User: My target is a NusA-like transcription termination signal-binding factor from Candidatus Woesearchaeota: MVAMVKITYTQELMGTMALFDRVTHVSLKDCFEDKNQLLTFVVDAQDIGRAIGKQAVCVKRLEQLLKRKVRVLGFHADVREFVKYVIYPLQVAVIELENGILYLKDEDRKTKSLLIGRNAQNLRNTEATIQRFFPEITEVKVE

The starting design is a 64-residue minibinder: MTYREKARELIDQAIDIVNKLQSREMGRELFKIYKILAIKANKEFVKELEKLLEEFREIYRASQ

Structure prediction before any mutation:
Amino acid sequence: MVAMVKITYTQELMGTMALFDRVTHVSLKDCFEDKNQLLTFVVDAQDIGRAIGKQAVCVKRLEQLLKRKVRVLGFHADVREFVKYVIYPLQVAVIELENGILYLKDEDRKTKSLLIGRNAQNLRNTEATIQRFFPEITEVKVE
Amino acid sequence: MTYREKARELIDQAIDIVNKLQSREMGRELFKIYKILAIKANKEFVKELEKLLEEFREIYRASQ
């Protein structure tokens, strides 16, 4: 019932968020490290182009200043659209939501393998990211 | 203790409450004030931060 994705703010994270604000002038919806320790900045989907900048200049500047890889993720209020941003650049043929389970359906074996990753690491990461914003989603499945 | 050092101490206390309550809204409110720290860390900022922290404490106490 209760959303299980924890919020963990630190002064380091707050400082990182402030840097994003100075570089991009785009309002953050969220900032977190995913399960793969990838620093992820979430903005409304309509703002993603501004946040990345022309020729990815803002992302490149953030990576230079932070000395680590970063990701800019677009938020969408429909979970079926949101997951497209989460799995990008991968794409799947069909996305279905049934009984709190989000199904990513594709016949291509390579696509499914990449979505799942070693020991289901990528799938669990995608699932945690979805659940962070959509607590009603209990599982993400690749079929 | 400098105003900057005091502000950082108060921000840590506010962060602790946000994390305990798991409130993204309170986190966003704290972030709005945090951004001012990079520009100004004066007496007025510390007073504003103290007010916000007391509001957070009241919310936390009410949640117990």

Where do they meet?

Model: The binder's first helix lies along the target's loop at Thr8 to Thr10 and the adjoining Gln11. Its second helix faces the target's helical Met14, Gly15, Met17, Ala18 and Asp21, and reaches Ile7, Asp30 and Arg132. All structures and outcomes here are computed predictions, and real binding may differ.

User: Is the V18I variant predicted to be the better binder?

Model: Yes, predicted better, so it becomes the current lead. In the binder's first helix, Ile18 rests against target Tyr9 as valine does, and its extra carbon plausibly fits the ring more snugly. Binder Arg24 also picks up target Phe133, while binder Asn19 stops packing against Tyr9.

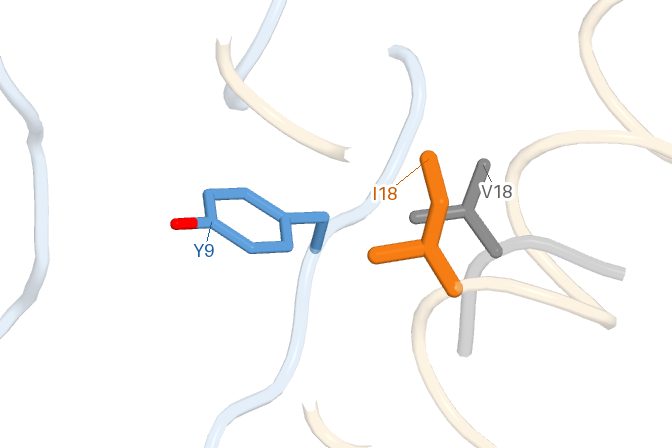
V18I beside target Tyr9, with the old side chain gray, the new one orange and target residues blue. Each close-up shows one of several predicted models, with close polar atoms joined by dashes; some don't hold up in repeat predictions, and the text doesn't count them.

User: Does I18L+R24Q sacrifice predicted binding strength?

Model: Yes, predicted strength drops, so the current lead stays. Binder Leu18 still meets target Tyr9. In the second helix, Gln24 keeps arginine's contact with target Ile7 and its hydrogen bond to the Arg132 backbone, but loses Asp30 and Phe133. The shorter, neutral side chain may be responsible, though either mutation could contribute.

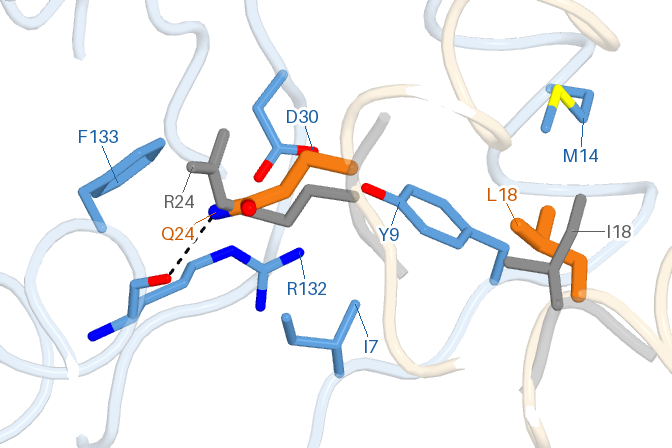
I18L+R24Q with target Ile7, Tyr9, Met14, Asp30, Arg132 and Phe133.

User: Is L30F bad news for modelled binding?

Model: No, neither good nor bad in the prediction, and the current lead is unchanged. Leucine and phenylalanine at this second-helix position both lean on target Met14. The ring finds no new partner, suggesting that leucine already supplies enough hydrophobic surface.

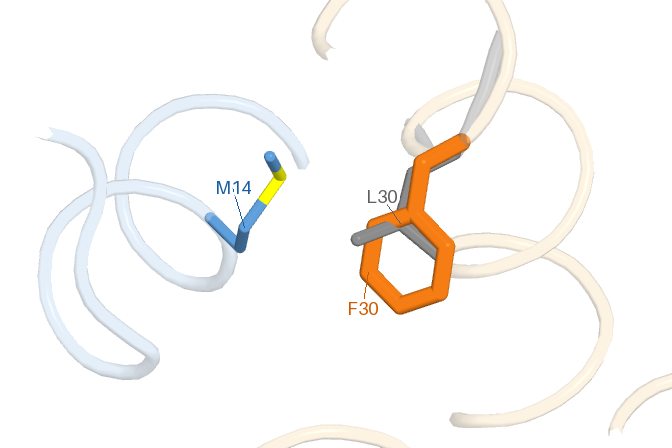
L30F beside target Met14.

User: What happens to predicted binding if we go with G27R+K35L?

Model: It is predicted to get much weaker, with no reliable placement of the binder. In the current lead's second helix, Gly27 grazes target Tyr9 and Met14, and Lys35 forms a salt bridge with target Asp21. Arginine may crowd the first spot, and leucine cannot pair with a charge, but their effects can't be separated.

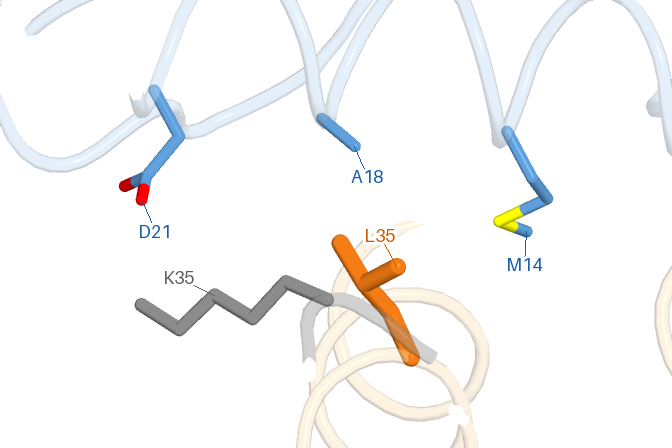
K35L near target Met14, Ala18 and Asp21, with the variant laid onto the earlier design's pose.

User: Can I order R8K without expecting to lose binding?

Model: No, predicted binding drops against the current lead. In the first helix, Lys8 keeps the backbone hydrogen bond to target Gln11 and adds some packing there. Farther away, binder Arg24 loses target Phe133, but the local contacts don't explain the decline.

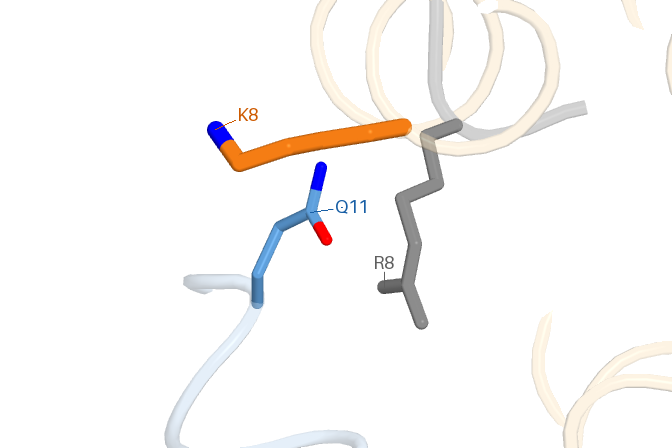
R8K beside target Gln11.

User: Is D12S predicted to be the better binder?

Model: No, predicted worse. The binder's first-helix Asp12 packs against target Gln11 and hydrogen-bonds to it, whereas Ser12 only brushes it. Serine is probably too short to hold that amide, so aspartate stays.

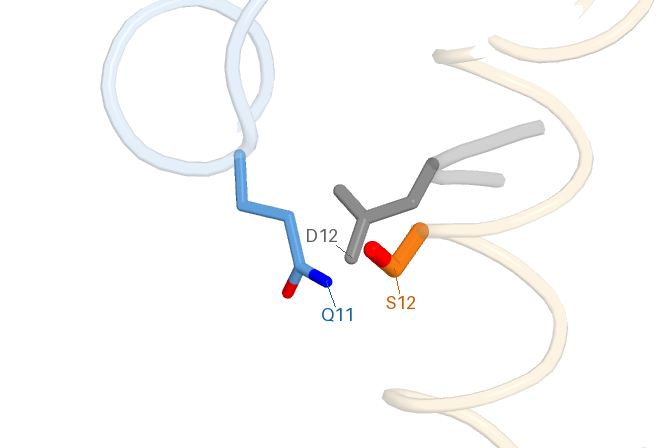
D12S beside target Gln11.

User: Does N19W+L30V cost binding strength in the prediction?

Model: Yes, a great deal of predicted strength, and the binder's position becomes uncertain. The current lead's Asn19 touches target Thr8 and hydrogen-bonds to the Tyr9 backbone. Bulky tryptophan is unlikely to reproduce that bond, and valine at binder position 30 may fall short of target Met14. Either could matter.

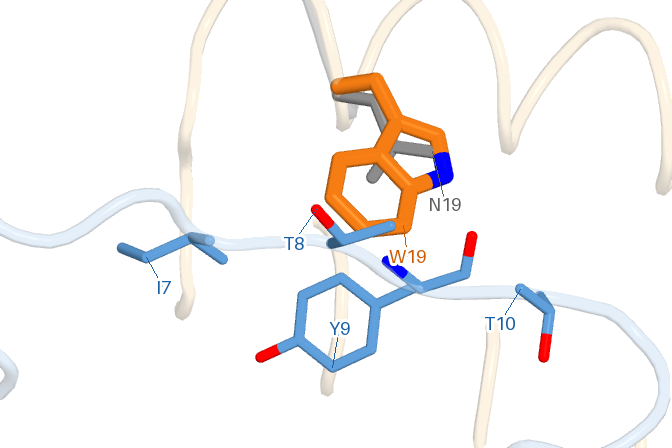
N19W near target Ile7, Thr8, Tyr9 and Thr10, with the variant laid onto the earlier design's pose.

User: Is F31M bad news for expected binding?

Model: Yes, the prediction is very bad news. In the second helix, Phe31 spans target Met14, Met17 and Ala18. Methionine keeps the last two but trades Met14 for Asp21, and binder Tyr34 loses target Ala18. A flexible chain seems a poor substitute for a broad, rigid ring on this hydrophobic patch.

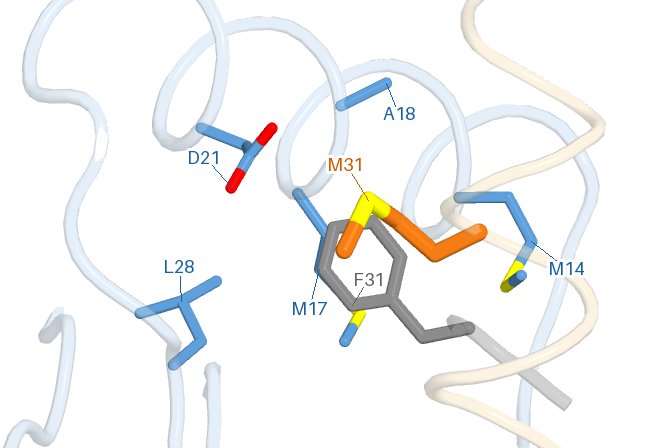
F31M with target Met14, Met17, Ala18, Asp21 and Leu28.

User: What does the prediction say if we go with N19D+R24Q?

Model: Predicted binding gets far weaker. Binder Asp19 loses target Thr8 and the hydrogen bond to the Tyr9 backbone, merely skimming Lys6 and Ile7. Unlike asparagine, aspartate has no side-chain hydrogen to donate, which may explain this. Binder Gln24 retains only target Ile7, so two anchors erode together.

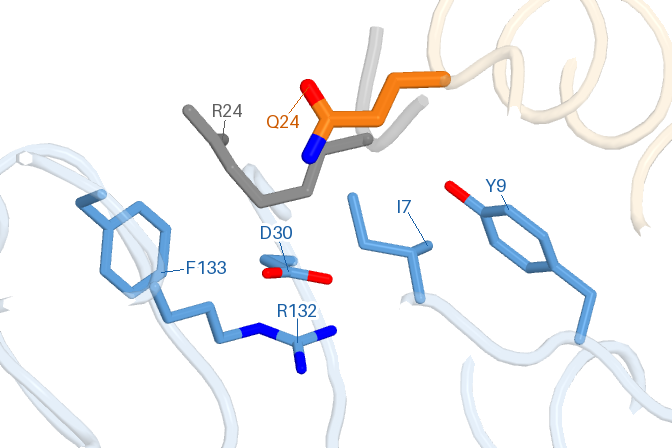
R24Q with target Ile7, Tyr9, Asp30, Arg132 and Phe133.

User: Can I order I15Q+F31E and expect binding to hold?

Model: No, binding is expected to fall sharply, and no trustworthy arrangement emerges. The current lead's first-helix Ile15 lies against target Tyr9, Thr10 and Gln11, and its Phe31 covers the methionine patch. Both become polar, and glutamate brings negative charge near target Asp21, so lost hydrophobic packing and repulsion are both plausible causes.

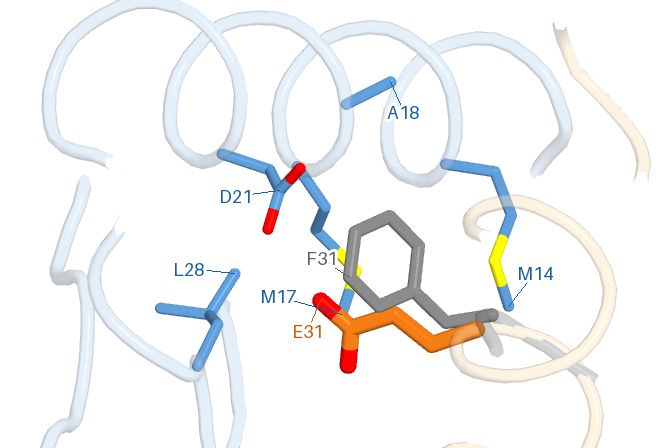
F31E near target Met14, Met17, Ala18, Asp21 and Leu28, with the variant laid onto the earlier design's pose.

User: Is D12N+F31L predicted to bind better?

Model: No, predicted far worse than the current lead. Binder Asn12 still hydrogen-bonds to target Gln11, and binder Leu31 still touches target Met14, Met17 and Ala18. The contacts leave the drop unexplained, though losing the ring would fit the F31M result.

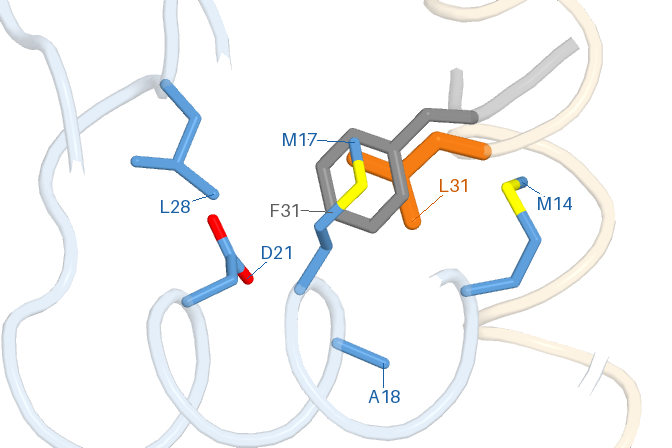
F31L with target Met14, Met17, Ala18, Asp21 and Leu28.

User: Does R24K+Y34H sacrifice modelled binding strength?

Model: Yes, modelled strength falls steeply. Binder Lys24 keeps the positive charge, target Ile7 and the bond to the Arg132 backbone, yet loses Asp30 and Phe133. In the second helix, Tyr34 covers target Met14, Gly15 and Ala18, while the smaller histidine reaches only Met14. Binder Phe31 also slips off that methionine. Both mutations shrink the interface, so neither can be singled out.

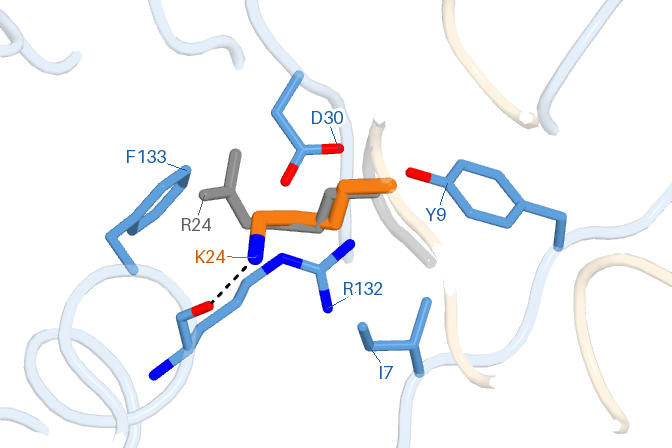
R24K with target Ile7, Tyr9, Asp30, Arg132 and Phe133.

User: Is R8M bad news for predicted binding?

Model: Yes, it is predicted to bind less well. Like lysine, binder Met8 keeps the backbone hydrogen bond and packs against target Gln11, while binder Arg24 loses target Phe133. Since lysine also does worse, lost charge alone seems an unlikely explanation.

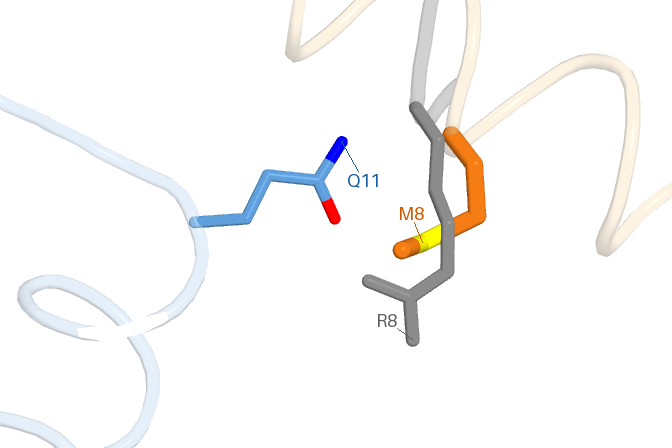
R8M beside target Gln11.

User: What happens to computed binding with F31V?

Model: It comes out much weaker, so the current lead keeps Phe31. Binder Val31 still touches target Met14, Met17 and Ala18, so the partners alone don't explain it. Valine is much smaller and less suited to helices, and probably covers the patch less fully.

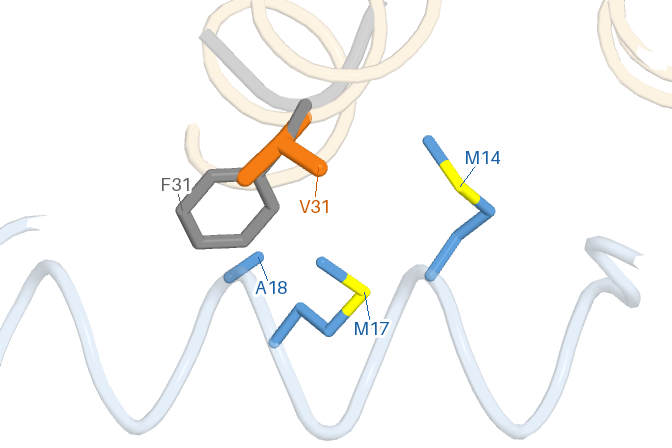
F31V with target Met14, Met17 and Ala18, with the old binder laid onto the new pose.

User: Can I order G27A without expecting weaker binding?

Model: Yes, binding is predicted to improve, and this design becomes the current lead. Where binder Gly27 hardly reaches target Tyr9 and Met14, alanine packs against Tyr9. Its methyl group probably fills a small gap that arginine might overfill, and may also steady the second helix.

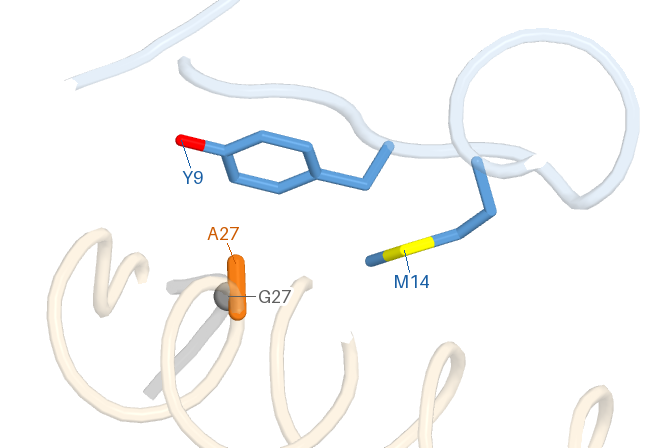
G27A beside target Tyr9 and Met14.

User: Is R8K+I15L predicted to be the better binder?

Model: Yes, predicted better than the current lead, so both mutations carry forward. Binder Lys8 keeps the backbone bond to target Gln11, and binder Leu15 meets target Tyr9, Thr10 and Gln11 just as isoleucine does. The unchanged partners don't explain the gain. Leucine may fit better, since R8K alone does worse on the earlier lead, but no design isolates I15L.

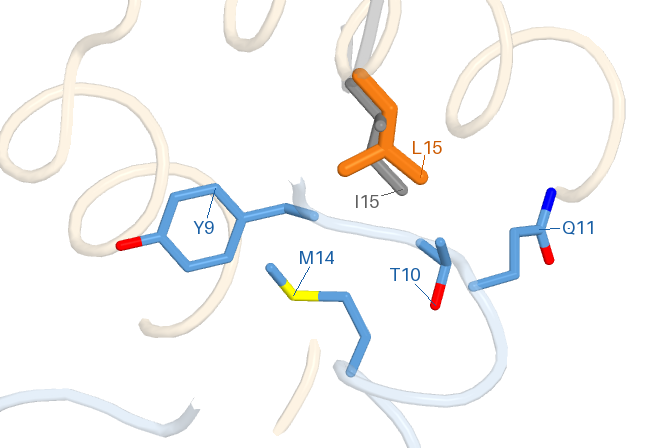
I15L with target Tyr9, Thr10, Gln11 and Met14.

User: Which design is best overall?

Model: The one carrying R8K+I15L+V18I+G27A, which is predicted to bind far better than the start and has a confidently modelled interface: MTYREKAKELIDQALDIINKLQSREMARELFKIYKILAIKANKEFVKELEKLLEEFREIYRASQ

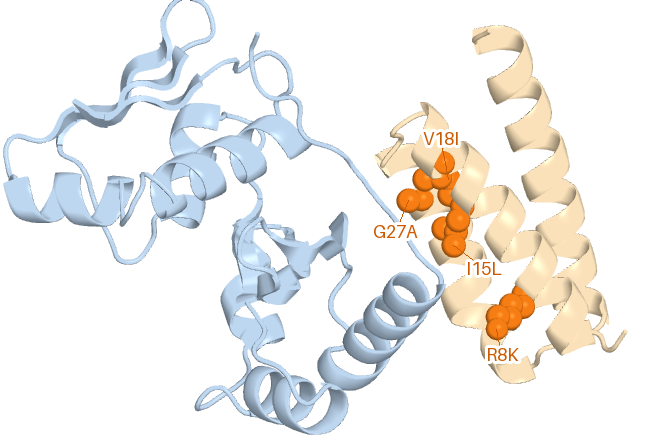
The whole final complex, with the target pale blue, the binder pale orange and side chains that differ from the start as orange spheres.

User: What does this target want from a binder?

Model: The predictions favor close hydrophobic packing around target Tyr9, from the binder's Leu15, Ile18 and small Ala27. On the target's Met14 to Ala18 patch they favor phenylalanine at binder position 31, with leucine or phenylalanine at 30 and probably tyrosine at 34.

Among polar residues, they favor binder Asp12 against target Gln11. Binder Asn19 and Arg24, which hydrogen-bond to the target backbone at Tyr9 and Arg132, also look worth keeping, though both are only changed alongside other mutations. Binder position 8 bonds through its backbone, and whether arginine or lysine suits it may depend on the other residues.

Above all, the predictions argue against replacing the ring at binder position 31. They also disfavor serine at 12 and, less certainly, bulk at 19 or 27, a polar residue at 15 and loss of the positive charge at 35.